Researcher: What are the target and the starting binder?

Modeller: The target is a pantoate--beta-alanine ligase-like protein from flowering plants (Mesangiospermae), possibly only one domain of it. Enzymes of this family make pantothenate, vitamin B5.

Target sequence: MSLPINKSLSIAKFAVQTGQVSCKELINSVMQEISESGGKIDYAEIEDQESLEAVEEIKKPIVFCIAAWFGKVRLIDDIEISV

The binder is an antibody Fv, with a heavy chain (HC) and a light chain (LC).

Starting binder sequence: VH: EVQLVESGGGLIQPGGSLRLSCAASGLSVNRRSMSWVRQAPGKGLEWVSVILPIGDIDYADSVKGRFTISRDNSKNTLYLQMNSLRAEDTAVYYCARREIYGLSWGQGTLVTVSS VL: DIQMTQSPSSLSASVGDRVTITCQASQDVGYQLNWYQQKPGKAPKLLIYDASSLQTGVPSRFSGSGSGTDFTFTISSLQPEDIATYYCQQDGFFLWTFGQGTRLEIK

Modelled complex:
Amino acid sequence: MSLPINKSLSIAKFAVQTGQVSCKELINSVMQEISESGGKIDYAEIEDQESLEAVEEIKKPIVFCIAAWFGKVRLIDDIEISV
Amino acid sequence: EVQLVESGGGLIQPGGSLRLSCAASGLSVNRRSMSWVRQAPGKGLEWVSVILPIGDIDYADSVKGRFTISRDNSKNTLYLQMNSLRAEDTAVYYCARREIYGLSWGQGTLVTVSS
Amino acid sequence: DIQMTQSPSSLSASVGDRVTITCQASQDVGYQLNWYQQKPGKAPKLLIYDASSLQTGVPSRFSGSGSGTDFTFTISSLQPEDIATYYCQQDGFFLWTFGQGTRLEIK
Repeated sequence: MSLPINKSLSIAKFAVQTGQVSCKELINSVMQEISESGGKIDYAEIEDQESLEAVEEIKKPIVFCIAAWFGKVRLIDDIEISV
Repeated sequence: EVQLVESGGGLIQPGGSLRLSCAASGLSVNRRSMSWVRQAPGKGLEWVSVILPIGDIDYADSVKGRFTISRDNSKNTLYLQMNSLRAEDTAVYYCARREIYGLSWGQGTLVTVSS
Repeated sequence: DIQMTQSPSSLSASVGDRVTITCQASQDVGYQLNWYQQKPGKAPKLLIYDASSLQTGVPSRFSGSGSGTDFTFTISSLQPEDIATYYCQQDGFFLWTFGQGTRLEIK
């Protein structure tokens, strides 16, 4: 089920909307939270919405994409975040 | 696919050691599952080892205790330390990176274990 | 562990033929099933992801369908350059598993 992924992505969205600009910090926070919920991360990535390239600082709209296994089942989710 | 470049293969006698490297360009190796997959001559693809973004590691039973996967995030490089090599380890070793869609692959490096 | 079974293990067909390869998963993987082409001496190349989506740059004669446990890969009109071994690979369960491969030859 993707509820833990969606919850973590929603918290990340709120963090960006209140001033977080570091992709590294967001990615690490989300990966840790999902791992604590029992997920095994397969990928975690923030891309610029326009270029679809990985970014380090959040200055333009992004997409945050996650895949993780819970038990043996793989769940995927993403979220678009405007700045 | 030029983004993953394996090296370190060669001819080695049984019982020997080799270290394989996979240099990755673009996205960081610690944000993607990174895996070694091997293919013996004329055979199918066999998963060997994986390291997950958080650092969890797993191995195929046939290599446990002999092979060690690792990564150096500052060099964006994946490694496979292979010890106590056996003839059945002869294969092309591919580095595979988890993409959003499917896997991306290097061109492989050949390891031949023969007297 | 998820077993992935491809059929047939090998086949020969003529240029222009419609070629069908099937893949069966031992458990429901949803749509998380990919198809790779591997030409002799080369690394596998992704053709189809998520059961039916065509990877960028892949000719439209390649297609995929299915969900759950039963998947089909089709080449609508076989070309000489399609000589390869084809693999299915599931993403839905930990850890990735490959089918045993289907070797395709031209008559």

Residues are numbered sequentially along each chain, not by an antibody scheme. The structures and the binding outcomes discussed here all come from computational prediction, not from experiment.

Researcher: Where does the starting design sit on the target?

Modeller: HC covers the target strand K40 to E45. HC R31 and HC R32 in CDR-H1 pair with the acids E45 and E56, and HC D56 in CDR-H2 pairs with K40. HC P53 rests on I41 and D42, while HC I100 in CDR-H3 reaches Y43 and C65. LC covers W69 to R74, mostly through CDR-L3. The site therefore mixes charged spots of both signs with greasy patches. This starting design is the first reference, and each new design is compared with the reference of the moment.

Researcher: Take LC D91Q first. D91 is in CDR-L3 and lies against target R74. What happens when the acid becomes its neutral, slightly longer relative?

Modeller: The design ranks far worse, so the reference stays. Q91 makes only slight contact with R74 and W69. The likely reason is charge: an acid suits a neighbouring arginine, and glutamine has no charge to offer.

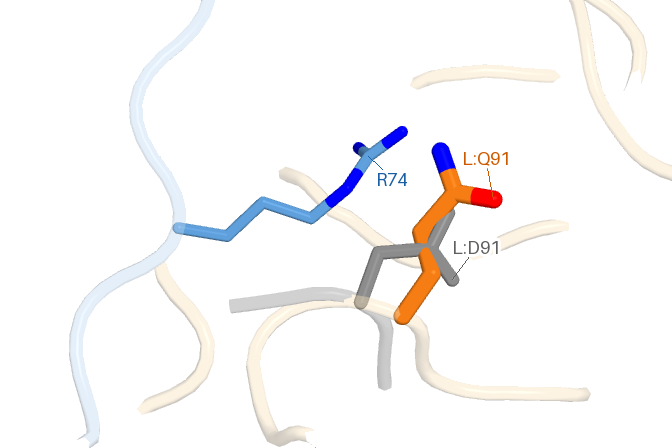
Close-up of LC D91Q with target R74; the old side chain is gray, the new one orange and the target blue. In every panel, a dashed line is a polar contact in that particular model; the discussion ignores those that don't recur across predictions.

Researcher: Next, HC N30G in CDR-H1. N30 only grazes target M31. Does removing its side chain matter?

Modeller: The mutation is predicted to be tolerated, with binding about the same, so the reference is unchanged. G30 still just grazes M31. A side chain that does so little at the interface probably has little to lose.

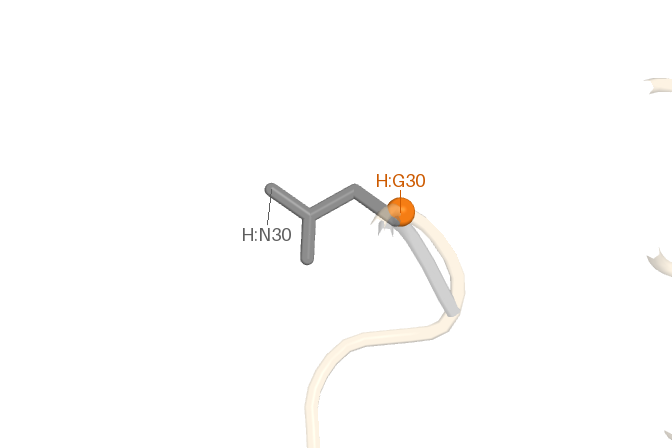
Close-up of HC N30G, where no target residue is close enough to be drawn.

Researcher: HC P53N is in CDR-H2. The proline sits against target I41 and D42. Can a polar side chain take over there?

Modeller: The calculation strongly disfavors it, and P53 stays in the reference. The model gives no dependable placement for N53, so no replacement contacts can be read. Losing the proline's compact nonpolar surface is a plausible cause.

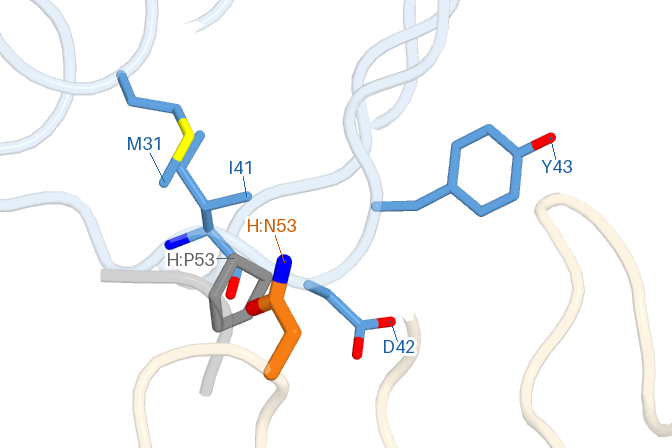
Close-up of HC P53N with target M31, I41, D42 and Y43.

Researcher: What about HC I100N, in CDR-H3? I100 touches target Y43 and C65.

Modeller: The modelled interaction gets much weaker, and the reference keeps I100. Here too the new residue has no reliable placement. Asparagine is polar, which probably suits this greasy spot poorly.

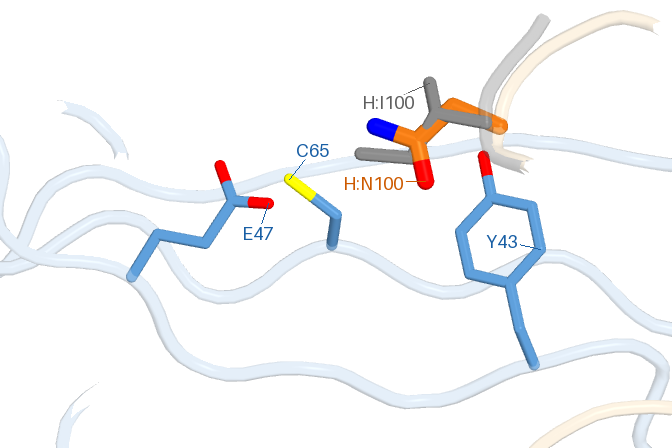
Close-up of HC I100N with target Y43, E47 and C65.

Researcher: LC W96D replaces a large aromatic residue at the end of CDR-L3 with a small acid. W96 lightly touches target D42 and W69. How does that design do?

Modeller: It ranks worse than the reference and isn't carried forward. D96 keeps only a light touch on W69. Across the interface, the side chain of HC S33 also loses its hydrogen bonds to D42. Placing a second negative charge near D42 may be part of the problem.

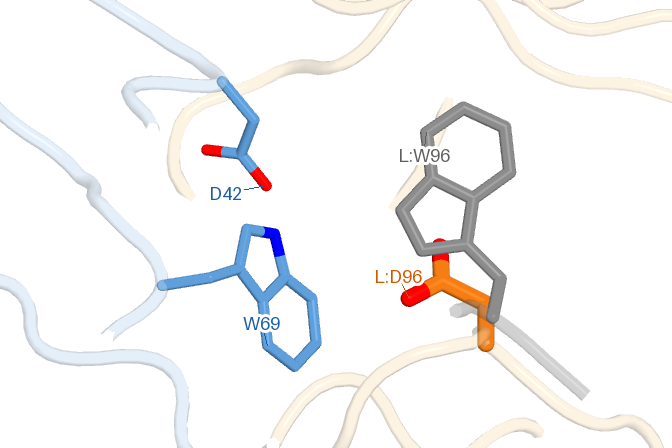
Close-up of LC W96D with target D42 and W69.

Researcher: Now two CDR-H3 mutations together, HC R98Q and HC I100T. R98 touches D42 and Y43 and forms a salt bridge with D42, but it also lies near the like-charged R74. I100 touches Y43 and C65.

Modeller: The pair is predicted to weaken binding, so the reference stands. Q98 still touches D42, without the salt bridge or the contact with Y43. T100 touches I76 and its backbone hydrogen-bonds to R74, but Y43 and C65 are lost. Less nonpolar contact at position 100 may contribute, though this design can't separate the two mutations.

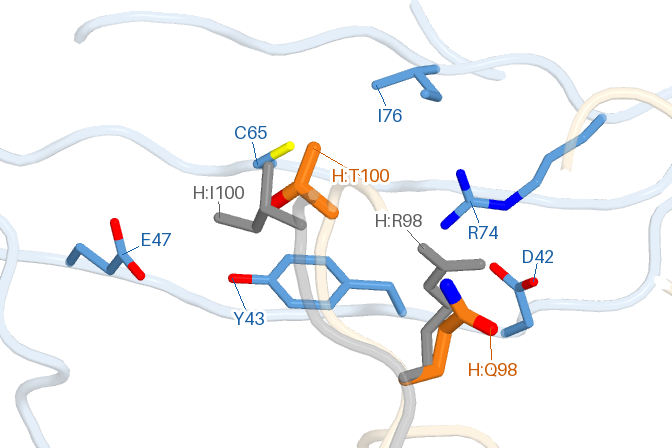
Close-up of HC R98Q and HC I100T with target D42, Y43, E47, C65, R74 and I76.

Researcher: HC I100V is a gentler change at that position, here combined with LC F94S. F94 touches target W69 and shares a backbone hydrogen bond with K72.

Modeller: This design also ranks worse, and both original residues remain in the reference. V100 keeps Y43 but loses C65. S94 keeps the backbone bond to K72 but loses W69. Both new side chains are smaller, so reduced nonpolar contact is a reasonable suspect, with no way to apportion the blame.

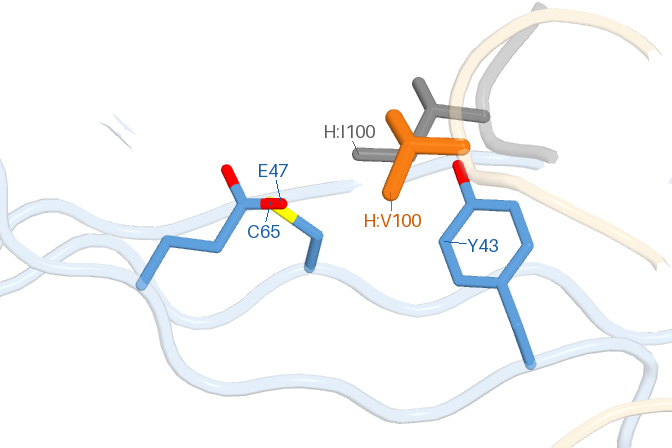
Close-up of HC I100V with target Y43, E47 and C65.

Researcher: LC F94M, on its own, swaps the ring for a flexible nonpolar chain. Is greasiness enough at this position?

Modeller: Not according to the prediction: the mutation is damaging, and F94 stays. M94 still touches W69, but the backbone hydrogen bond with K72 disappears. That lost bond is the clearest difference and may explain the weaker result.

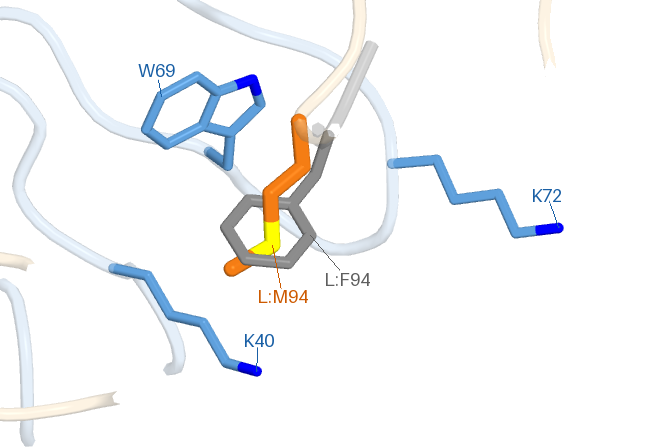
Close-up of LC F94M with target K40, W69 and K72.

Researcher: LC G92Y and LC F94T come together in CDR-L3. G92 has a backbone hydrogen bond with target R74, and F94 has the contacts already described. What does the design gain or lose?

Modeller: It ranks far worse, even though many contacts look good, so the reference does not move. Y92 adds contact with V73 and keeps the backbone bond to R74. T94 touches W69 and K72 and keeps its backbone bond. LC D91 even gains a salt bridge with R74, and HC R32 and HC R98 gain contact with E45 and R74. The one recorded loss is HC R31 against I27, which hardly accounts for so large a drop. The contacts leave this result unexplained.

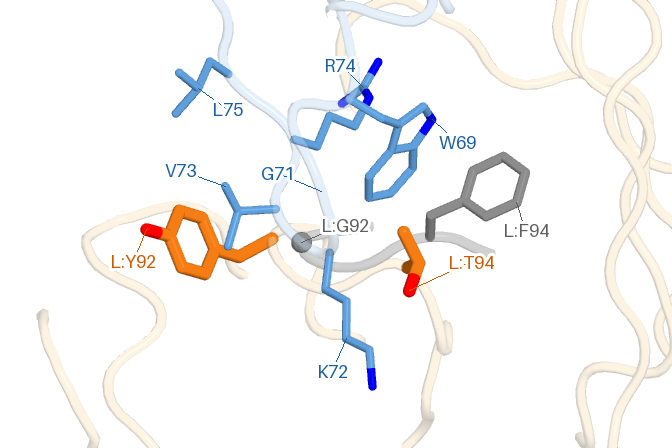
Close-up of LC G92Y and LC F94T with target W69, G71, K72, V73, R74 and L75.

Researcher: Back to CDR-H2 with HC P53A. Alanine is nonpolar like proline, but smaller. Does it hold on to I41 and D42?

Modeller: The design ranks far worse, and P53 is retained. A53, like N53, has no dependable placement in the model. Since alanine is nonpolar, polarity alone can't explain the sensitivity here; proline's size or stiffness may matter.

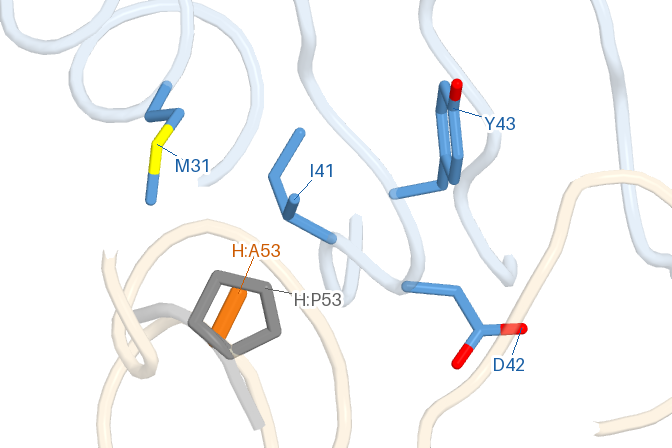
Close-up of HC P53A with target M31, I41, D42 and Y43.

Researcher: HC L52Y, also in CDR-H2, is paired with LC W96I. L52 touches target K40, and W96 lightly touches D42 and W69.

Modeller: The pair is predicted to be advantageous and becomes the new reference. Y52 touches both K40 and D42, while I96 has only a slight contact with W69. Elsewhere, HC D58 gains a salt bridge with K40 and HC R98 gains contact with R74. The side-chain hydrogen bond from HC S33 to D42 and the backbone bond between LC G92 and R74 are lost. Tyrosine's ring and hydroxyl plausibly suit a strand edge with a lysine and an acid, but the gain belongs to the pair.

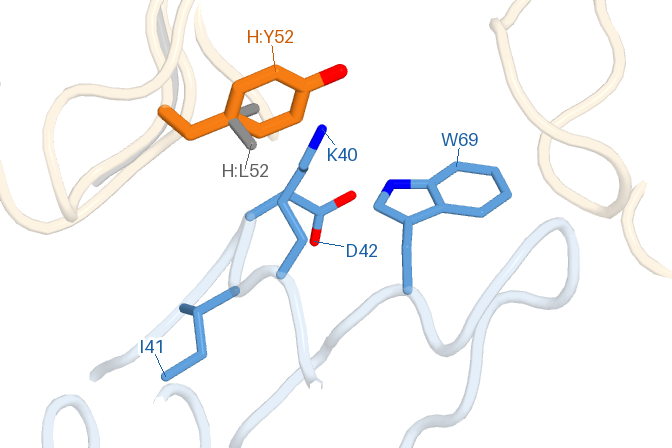
Close-up of HC L52Y with target K40, I41, D42 and W69.

Researcher: On that new reference, HC E99G and LC F93G place a glycine in each CDR3. E99 hydrogen-bonds to target R74 through its backbone, and F93 touches K72.

Modeller: The modelled interaction gets weaker, so the reference keeps E99 and F93. G99 retains its backbone bond, as expected for a bond that needs no side chain. G93 loses K72 and only brushes W69. LC F94 loses its backbone bond with K72, and HC R98 loses contact with R74. HC S33 gains a hydrogen bond to D42 but loses its packing there. The missing side chain at LC 93 may contribute, but the two mutations aren't separated.

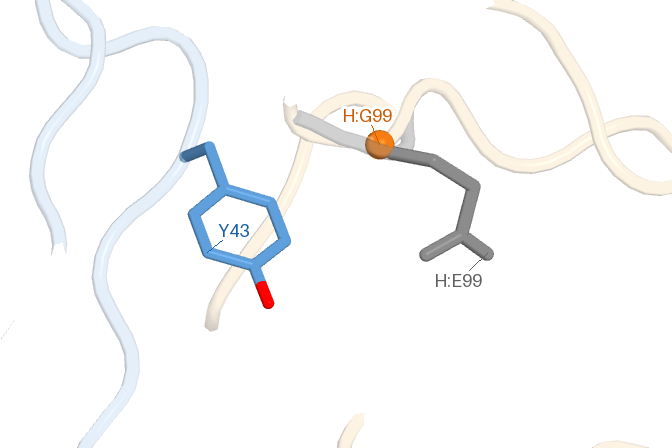
Close-up of HC E99G with target Y43.

Researcher: LC F93I and LC F94V remove two neighbouring rings but keep both positions nonpolar. In this reference F93 touches K72, and F94 touches K40, W69 and K72 and has its backbone bond with K72.

Modeller: The pair makes little predicted difference, and the reference is kept. I93 has slight contact with W69 and K72. V94 gives up K40 but keeps W69, K72 and the backbone bond. LC Q32 loses its hydrogen bond to the backbone of R74. The surviving nonpolar contact and backbone bond may be what keeps the design level.

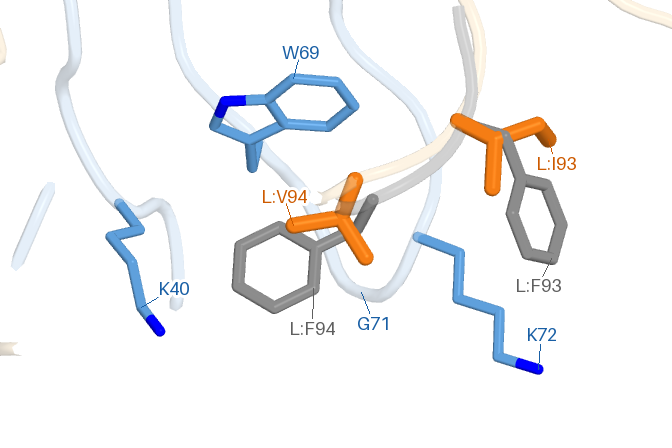
Close-up of LC F93I and LC F94V with target K40, W69, G71 and K72.

Researcher: LC F93W goes the other way, to a larger ring. F93 touches target K72. Does more aromatic surface help?

Modeller: It is predicted to be neutral, so F93 remains. W93 touches K72 just as F93 does, while HC R98 loses its salt bridge with D42. Extra ring size apparently brings no useful new contact.

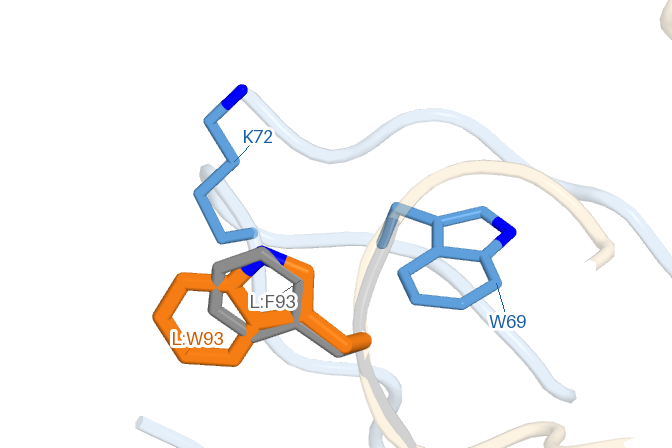
Close-up of LC F93W with target W69 and K72.

Researcher: HC N30P and HC I100F come as a pair. N30 grazes M31. I100 now touches Y43, C65 and I76, and its backbone hydrogen-bonds to R74.

Modeller: Binding is predicted to stay about the same, and the reference doesn't change. P30 has no steady target contact. F100 keeps all of I100's contacts and adds I66 and A67. HC S33 regains a hydrogen bond to D42 and LC G92 its backbone bond with R74, but HC P53 loses contact with D42. A large nonpolar residue seems to fit at HC 100, though the added contact brings no predicted gain for the pair.

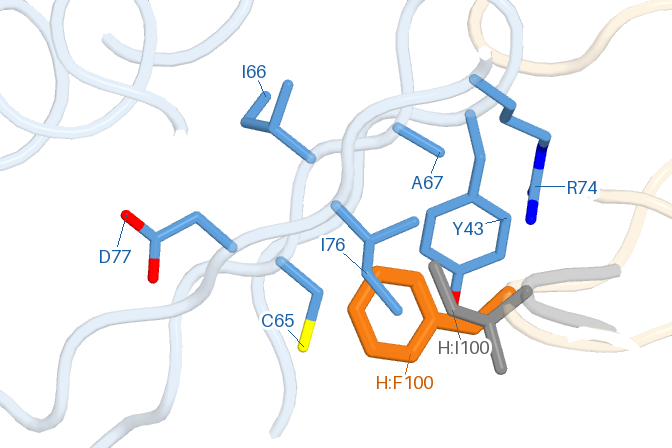
Close-up of HC I100F with target Y43, C65, I66, A67, R74, I76 and D77.

Researcher: LC F93Y adds a hydroxyl to the ring that touches K72. Is that small change visible in the prediction?

Modeller: Yes, the calculation favors it, and this design becomes the reference. Y93 touches K72 as before. The new contacts appear on the other chain, where HC L27, HC R31 and HC R32 all gain packing against E45. A ring with a polar group may suit a spot beside lysine, but the contacts at LC 93 itself don't explain the improvement.

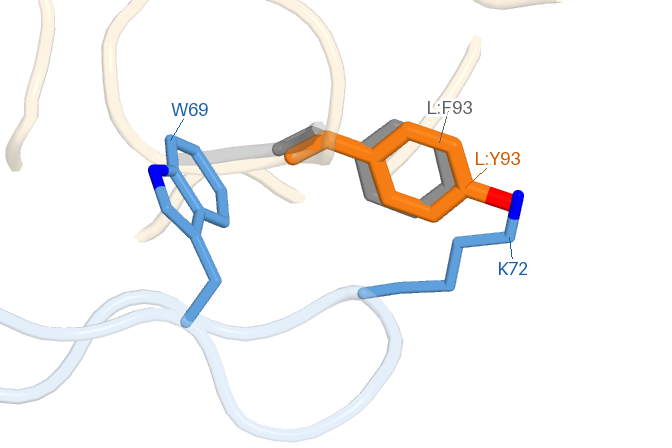
Close-up of LC F93Y with target W69 and K72.

Researcher: Four mutations now arrive together: HC R32N, HC P53Y, HC I54F and LC Q32D. R32 touches Y43 and has a salt bridge with E45. P53 touches M31, I41 and D42, and I54 touches M31. LC Q32 hydrogen-bonds to R74, including its backbone.

Modeller: The design ranks far worse, and none of the four is carried forward. N32 and LC D32 have no steady contact with the target. Y53 keeps all three of the proline's contacts, while F54 leaves M31 for K40 and W69. HC R31 loses I27 and its backbone bond with A44, and HC L27 loses E45. Gains include a salt bridge from HC R97 to E45, a hydrogen bond from HC S33 to D42 and contact between HC I100 and A67. Losing the positive charge of HC R32 opposite E45 is one likely cost among several.

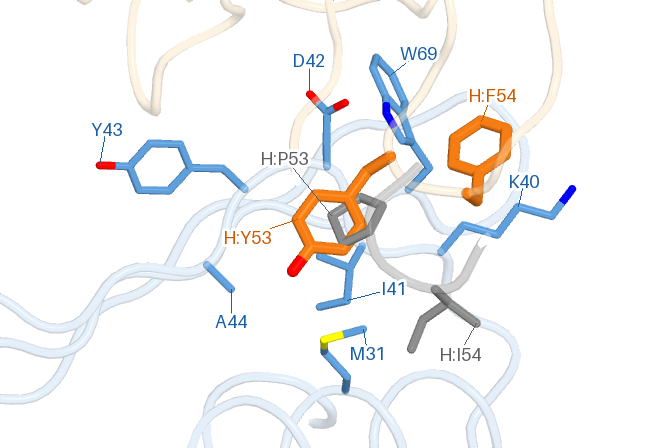
Close-up of HC P53Y and HC I54F with target M31, K40, I41, D42, Y43, A44 and W69.

Researcher: Another group of four is HC R32K, HC S33A, HC D56E and HC R98Q. R32 pairs with E45 and touches Y43. S33 packs against D42 and shares a backbone hydrogen bond with it. D56 touches K40. R98 has a salt bridge with D42 but sits near R74.

Modeller: The group is predicted to strengthen binding and becomes the reference. K32 keeps the contacts and salt bridge of R32, and A33 keeps both the packing and the backbone bond. E56 touches K40 and now forms a salt bridge with it. Q98 holds D42 but gives up its salt bridge and its contact with R74, while LC D91 gains a salt bridge with R74. HC L27 and HC R31 lose packing against E45. Removing a positive charge near R74 may help, but no single mutation can claim the result.

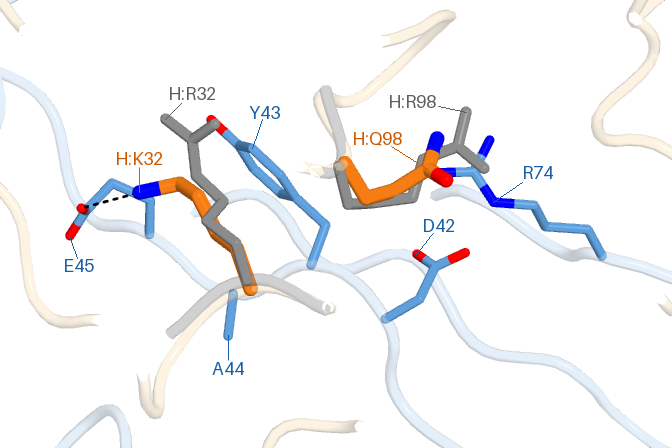
Close-up of HC R32K and HC R98Q with target D42, Y43, A44, E45 and R74.

Researcher: Which design is the overall best?

Modeller: This last one. It ranks far better than the starting design, and the model is confident of its interface. It combines HC Y52, K32, A33, E56 and Q98 with LC I96 and Y93. Whether it binds in reality is unknown.

Final binder sequence: VH: EVQLVESGGGLIQPGGSLRLSCAASGLSVNRKAMSWVRQAPGKGLEWVSVIYPIGEIDYADSVKGRFTISRDNSKNTLYLQMNSLRAEDTAVYYCARQEIYGLSWGQGTLVTVSS VL: DIQMTQSPSSLSASVGDRVTITCQASQDVGYQLNWYQQKPGKAPKLLIYDASSLQTGVPSRFSGSGSGTDFTFTISSLQPEDIATYYCQQDGYFLITFGQGTRLEIK

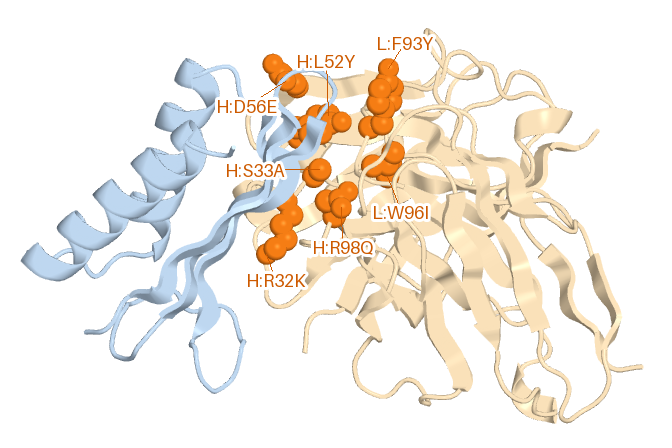
The whole final complex, with the target pale blue, the binder pale orange, and the side chains that differ from the start shown as orange spheres.

Researcher: So what does this target want from a binder?

Modeller: The predictions favor matching charge to charge around a nonpolar core. Target E45 wants a positive partner: arginine and lysine both serve at HC 32, while asparagine appears only in a failing group. K40 suits an acid at HC 56, with tyrosine at HC 52 nearby, though both newer residues came in combinations. R74 favors keeping the acid at LC 91; glutamine there is strongly disfavored.

HC 53 calls for proline. Asparagine and alanine each fail badly alone, and tyrosine fails within a group despite keeping the contacts. HC 100 calls for a large nonpolar side chain against Y43 and C65. Isoleucine works and phenylalanine is tolerated alongside N30P, but asparagine is very damaging, and threonine and valine appear only in weaker pairs.

In CDR-L3, LC 93 does best with tyrosine, while tryptophan is neutral. Phenylalanine is the safe choice at LC 94, beside W69 and K72. Methionine is worse there, serine and threonine sit in losing pairs, and valine is tolerated together with F93I. At LC 96, avoid an acid; isoleucine is acceptable in the company of HC Y52.

HC 98 remains unsettled, because glutamine appears in both a losing pair and the winning group. HC 30 looks permissive. Contact counting has limits too: the G92Y and F94T pair gains contacts and still ranks far worse.